Mutating a minibinder against a putative Helicobacter thioredoxin

The starting design was a 67-residue minibinder that laid two helices against TrxA, a putative thioredoxin from Helicobacter. All structures and binding effects described here came from computation, and none was measured.

Target sequence: MQNITEKEYGQVTKEGLVVVEFGASWCPDCVRIEPIMQALSKEYEGKVKFYKVNFDDAESLKETLNIRRIPTLLFFKNGVEVGERLIEPGNRLVIENAIKALF

Starting design: YDYFYDYFYRFVNLFVQDFRRKMRRVIRLLRRGGGRRRARRELRKIRRSFRNFWEQFERKFLKYLLN

Computed backbone of the complex, before any changes:
């Protein structure tokens, strides 16, 4: 699962099916879902692109997007944020259902 | 008690690990000639990390106390 900077955010979300996670290595809830996110990114490789943004390095972007809690997952379809954001999701079922809804 | 302690202890431990990693980077930059500007930038990142950590920690802690 590829780490990106806030400067890369706009480019990587422009096209296709994209999941962006905002998180940090000091966040226990982020660490908990890491194996889930790695597994899903591999399972959907070639179909859905997965990116991770470091919350501590995205001060401007998190204000623009109004992201205050982590982990937070955003879902994009062809450059448009779709569905509901997942705020502090804790299990695979919730996360995978949101991914499936992109199709 | 044990669930609360384990969760918040894990929160603190993860932050300490992150802080140590970042601090090792700062020290490495200070040992290199010309690394002071980069070291100061890394120190400012550590300050932001403390603030973000505290905000998340406080929110979880208050949620626990109120529920």

On the binder's first helix, Tyr7, Phe11, Leu14 and Phe15 covered the target's Trp26 and Pro28, while Asp18 and Lys22 reached target Ser25 and Asp56. On the second helix, Asn52, Phe53 and Gln56 also met target Trp26. Polar side chains along this helix faced target Asp29, Asp56, Glu59, Lys62, Arg69 and Glu88. Each variant was built from and compared with the reference, meaning the best design so far, initially the starting one.

1. With D18E and N52E, the binder ended up with worse predicted binding. Binder Asn52 had hydrogen-bonded to target Asp56, Glu59 and Lys62. Glutamate formed a salt bridge with that lysine but put negative charge beside target Glu59 and, unlike an amide, could not donate hydrogen bonds to the acids. Binder Glu18 kept its bond to target Ser25 but left Trp26. Either mutation could have contributed, and neither was kept.

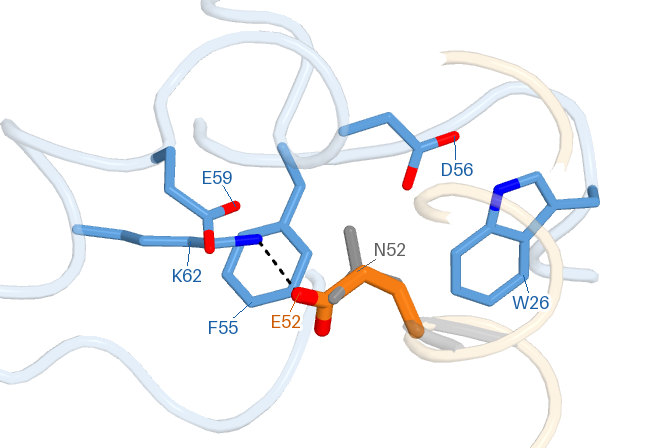
N52E is shown with the old side chain in gray, the new one in orange, and target residues including Asp56, Glu59 and Lys62 in blue. Throughout, dashed lines are the polar contacts of just the one model drawn; the text counts only contacts that most of the models share.

2. For the R48K and Q56N variant, the interface was predicted to bind about as before. Binder Lys48 lost arginine's hydrogen bond to the backbone of target Asp56 and only grazed Glu59. The shorter binder Asn56 still lay against target Trp26 but no longer reached Ile70 or the Arg68 backbone. These contacts seemed dispensable, and the reference stayed.

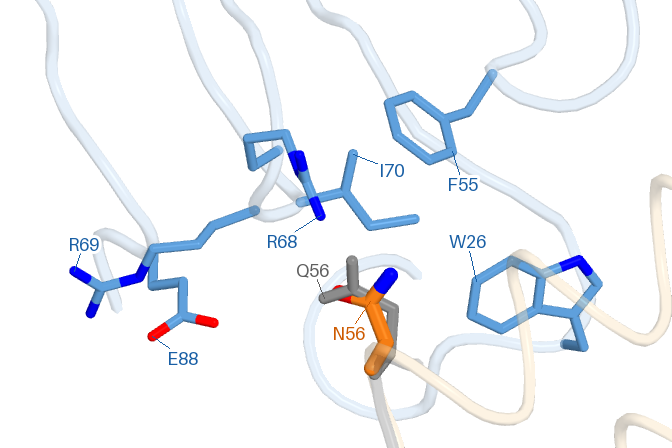
Q56N is shown with target Trp26, Arg68 and Ile70.

3. D18Y with Q56I likely made the binder neither tighter nor looser than the reference, which was retained. Binder Ile56 packed against target Trp26 and Ile70 as glutamine had, without the backbone hydrogen bond. Binder Tyr18 kept contact with target Trp26, gave up the bond to Ser25 and removed a negative charge near Asp56. Losses and relief from repulsion may have balanced.

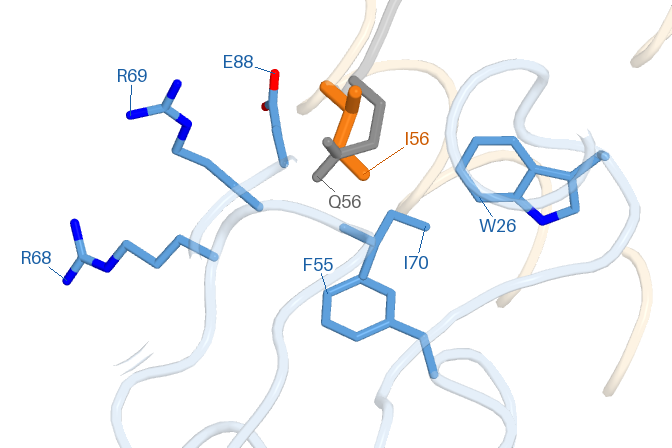
Q56I is shown with target Trp26, Arg68 and Ile70.

4. When L14N, N52V and Q56M were made, predicted recognition of the target deteriorated sharply, and all were dropped. Binder Val52 still touched target Trp26 and Phe55 but could not hydrogen-bond to the nearby charged residues. Binder Asn14 lost leucine's contact with target Pro28, while binder Met56 lay against target Trp26, Arg69 and Ile70. The losses at 14 and 52 were plausible causes.

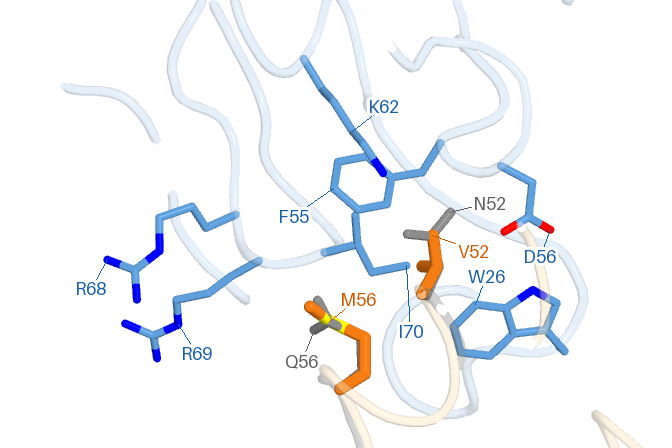
Q56M and N52V are shown with target Trp26, Phe55, Asp56 and Ile70.

5. As for Y7H, S49Y and Q56W, the binder ended up with far worse predicted binding, and the reference stood. Binder Tyr7, Ser49 and Gln56 had each hydrogen-bonded to the target. Large rings at 49 and 56 may have crowded the interface, but the variant could not be placed reliably, so its contacts offered no explanation.

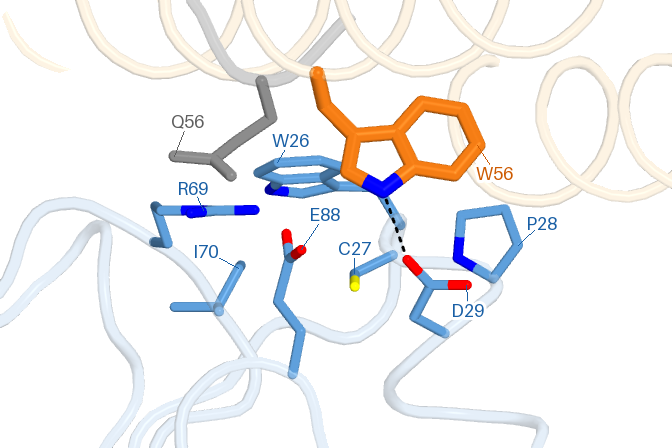
Q56W is shown with target Trp26, Arg69 and Ile70.

6. For the D18S and R59G variant, computed binding was essentially unchanged, and neither mutation was carried forward. Binder Ser18 only brushed target Ser25 and Trp26, and binder Gly59 hardly met target Arg69. Each removed a charge that had faced a like charge. Lost packing, a broken salt bridge from binder Lys22 to target Asp56, or glycine's poor helix propensity may have offset that relief.

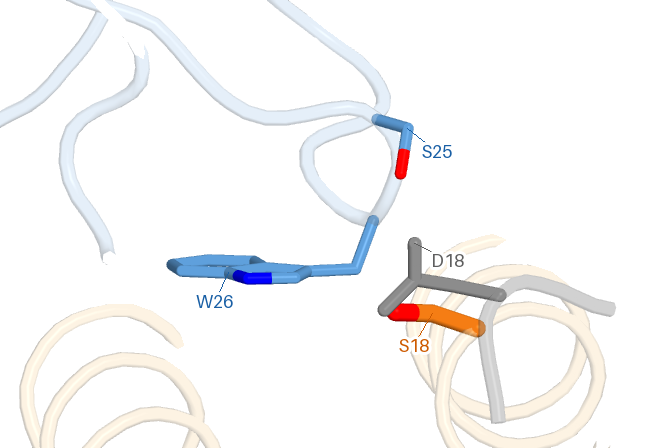
D18S is shown with target Ser25 and Trp26.

7. F11H, L14F and F15M together likely made the binder looser, so they were discarded. Binder Phe14 added contacts with target Cys27 and Val31. However, binder His11 touched only target Pro28, and binder Met15 scarcely reached Trp26, which both original phenylalanines had covered. Broader packing at 14 apparently did not make up for uncovering the tryptophan.

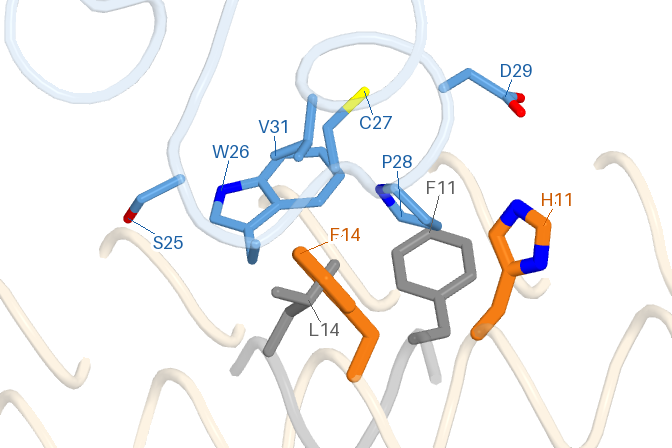
L14F and F11H are shown with target Trp26, Cys27, Pro28 and Val31.

8. Once F11V, S49F and Q56F were introduced, modelled recognition fell steeply, and the reference remained. Binder Val11 no longer reached target Trp26, and binder Phe49 replaced a hydrogen bond to target Asp56 with nonpolar contact. Binder Phe56 lay toward target Cys27 and Pro28 instead of Ile70. Binder Phe15 also lost target Trp26, suggesting that the new rings disturbed the surrounding fit.

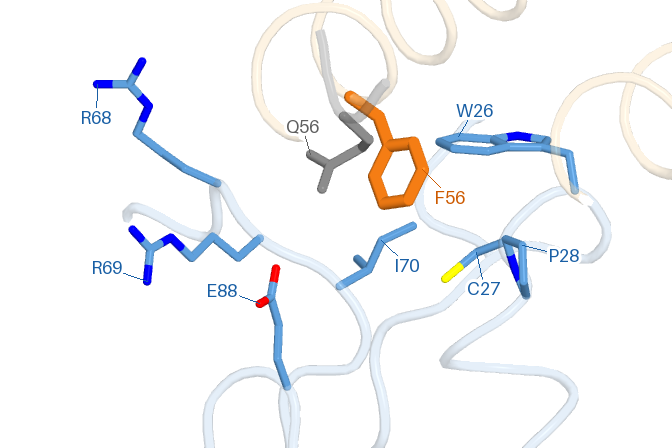
Q56F is shown with target Trp26, Cys27, Pro28 and Ile70.

9. With Y7F, F15V and N52A, the binder came out far weaker in prediction, and none was kept. Lacking a hydroxyl, binder Phe7 lost the hydrogen bond to target Asp29, and binder Val15 made little contact with target Trp26. Binder Ala52 still touched target Trp26 and Phe55 but gave up asparagine's hydrogen bonds. Both helices lost contacts, so no single cause could be assigned.

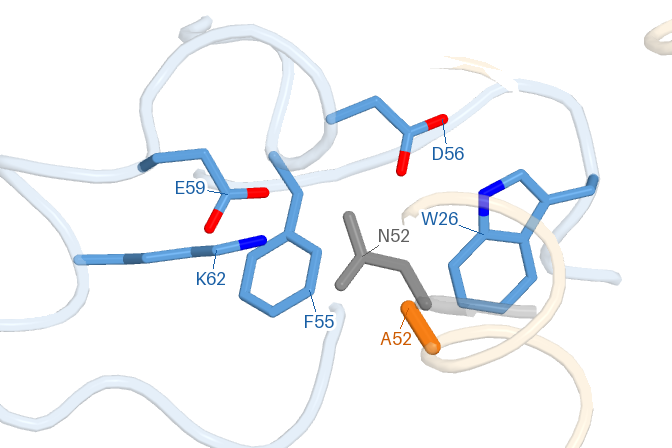
N52A is shown with target Trp26, Phe55, Asp56, Glu59 and Lys62.

10. For the S49L and N52I variant, the interface was expected to bind far worse, leaving the reference in place. Both new side chains touched the target, but neither could hydrogen-bond to its Asp56 as the originals had. Binder Arg48 and Arg51 also lost hold of target Glu59. Setting hydrocarbon against charged groups without replacing their partners was probably costly.

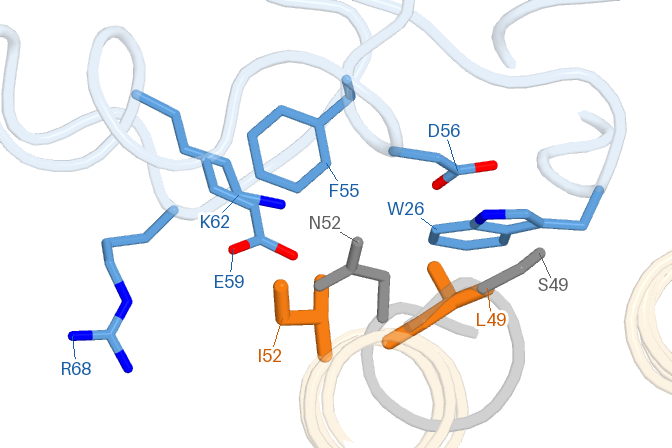
N52I and S49L are shown with target Trp26, Asp56, Glu59 and Lys62.

11. L14R, R59S and K60Y likely made a much looser binder and were not adopted. Binder Arg14 gained a hydrogen bond to the target's Ser25 backbone, and binder Ser59 gained one to target Arg69. Binder Tyr60, however, lost lysine's salt bridges to target Asp29 and Glu88. That loss, or the new charge against nonpolar target Pro28 and Val31, may have outweighed the gains.

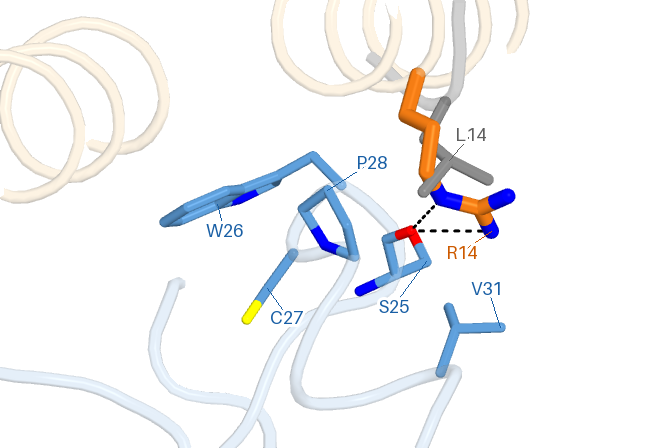
L14R is shown with target Ser25, Trp26, Pro28 and Val31.

12. With F11L, F15Q and K22S in place, predicted recognition deteriorated greatly, and the reference was unchanged. Binder Leu11 and Gln15 touched the same target residues as the phenylalanines had, while binder Ser22 lost the salt bridge to target Asp56. That bridge had also vanished in variants 3 and 6 without net harm, so losing the aromatic rings against target Trp26 seemed the likelier cause.

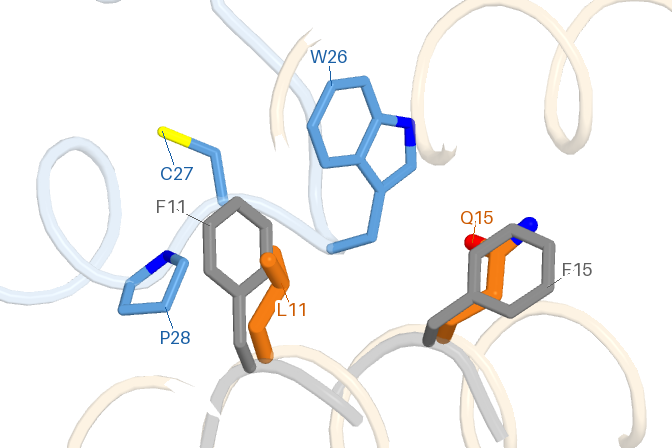
F11L and F15Q are shown with target Trp26, Cys27 and Pro28.

13. As for Y7N and F15E, the binder ended up much weaker by computation, and both were set aside. Binder Tyr7 had rested on target Pro28 and Asp29, and binder Phe15 on target Trp26. Smaller polar side chains presumably covered this surface poorly, but no dependable arrangement of the complex emerged to confirm it.

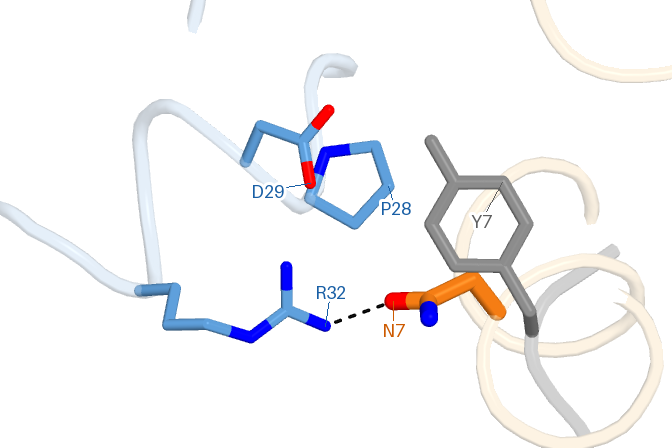
Y7N is shown with target Pro28, Asp29 and Arg32.

14. For the F15V, N52H and Q56G variant, modelled binding was far worse, and the reference stood. Binder His52 preserved asparagine's packing and hydrogen bonds. Binder Val15 again hardly reached target Trp26, and binder Gly56 made no lasting contact. Stripping cover from the tryptophan on both helices offered an explanation, though histidine's own effect remained unknown.

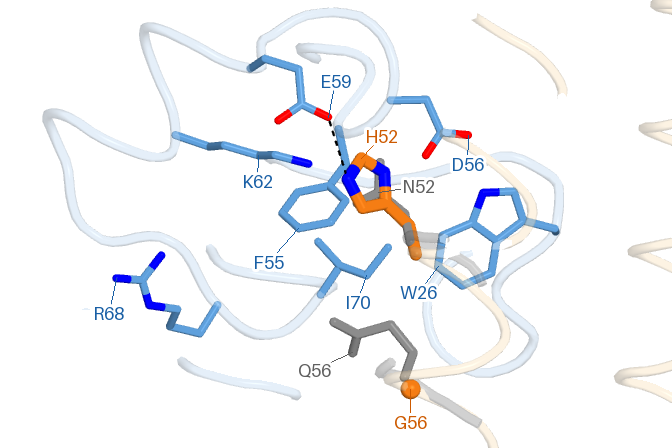
N52H and Q56G are shown with target Trp26, Asp56, Glu59 and Ile70.

15. G34A with Q56N likely left the binder about as tight as the reference, so neither was taken forward. Binder position 34 lay in a loop and made no steady target contact with either side chain. As in variant 2, binder Asn56 touched only target Trp26, again suggesting that glutamine's longer reach was optional.

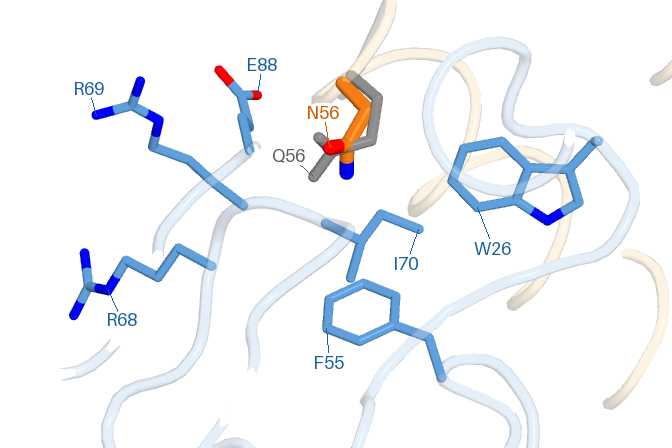
Q56N is shown with target Trp26, Arg68 and Ile70.

16. After R21M and F53Y, predicted recognition continued essentially unaltered, and the reference was kept. Binder Met21 lost arginine's glancing contact with target Ser25. Binder Tyr53 rested on target Trp26 as phenylalanine had, so the ring apparently did the same job with a hydroxyl added.

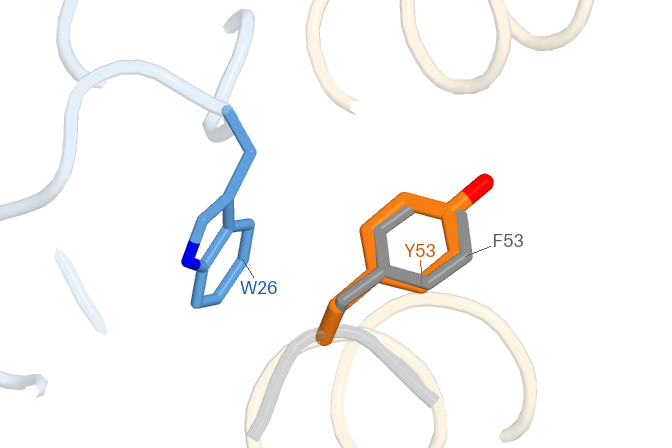
F53Y is shown with target Trp26.

17. With Y1S, Q17R and K63R, the binder ended up with better predicted binding, and this variant became the reference. Binder positions 1 and 17 had no steady target contact before or after. Binder Arg63, like lysine, sat near the positive target Arg69, although binder Arg59 was no longer in a close charge clash with it. The contacts did not clearly explain the gain.

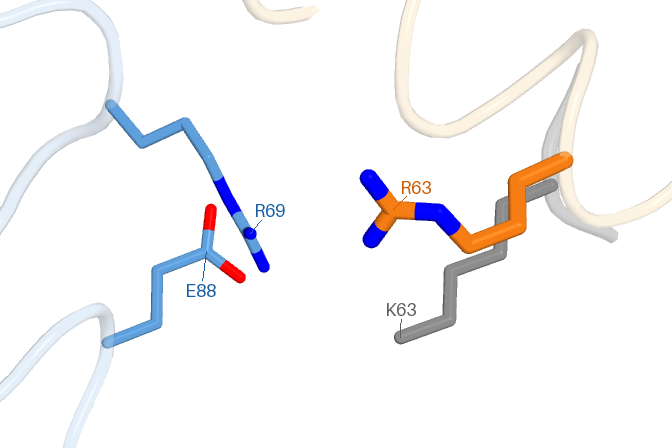
K63R is shown with target Arg69 and Glu88.

18. For the D18S and R59D variant, the interface was predicted to bind better, and both mutations were kept. Binder Arg59 had packed against target Arg69 and hydrogen-bonded to the Arg68 backbone; aspartate instead formed a salt bridge with that Arg69. Binder Ser18 stayed against target Trp26, losing the bond to Ser25 but also the repulsion from Asp56. Since D18S with R59G had been neutral, the charge reversal was the likelier contributor, although that earlier variant had a different background.

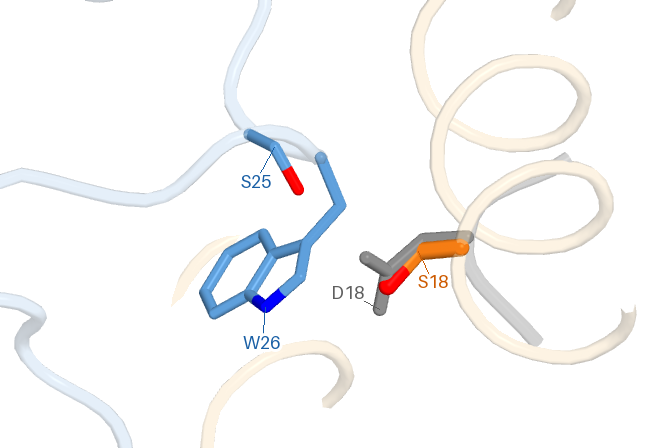
D18S is shown with target Ser25 and Trp26.

The best design overall carried Y1S, Q17R, D18S, R59D and K63R. It was predicted to bind far better than the starting design, with a confidently modelled interface in which binder Arg63 also formed a salt bridge with target Glu88.

Final design: SDYFYDYFYRFVNLFVRSFRRKMRRVIRLLRRGGGRRRARRELRKIRRSFRNFWEQFEDKFLRYLLN

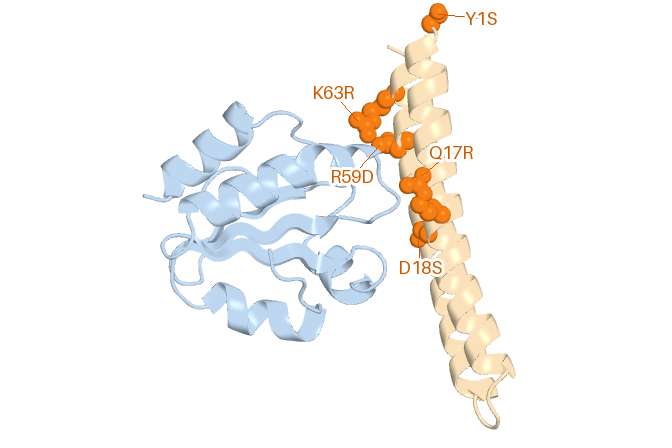
The final complex is shown with the target in pale blue, the binder in pale orange and the side chains that differ from the start as orange spheres.

Because mutations were always combined, the lessons for individual positions remained inferences. The predictions favored a largely aromatic cover for target Trp26 and Pro28: binder Phe11, Leu14 and Phe15, with phenylalanine or tyrosine at 53 and Tyr7 also bonding to target Asp29. Binder position 56 tolerated glutamine, asparagine or isoleucine, whereas variants with glycine, methionine or an aromatic ring there fared badly.

Around that core, the predictions favored matched polar partners. Binder Ser49 and Asn52 supplied compact hydrogen-bonding groups for target Asp56, with Asn52 also serving target Glu59 and Lys62. Binder Lys60 paired with target Asp29 and Glu88, an acid at binder position 59 complemented target Arg69, and neutral serine was acceptable at 18. The changes to avoid, on these predictions, were smaller or more polar side chains at binder positions 7, 11 and 15, bulky or purely nonpolar ones at 49, and nonpolar or acidic ones at 52.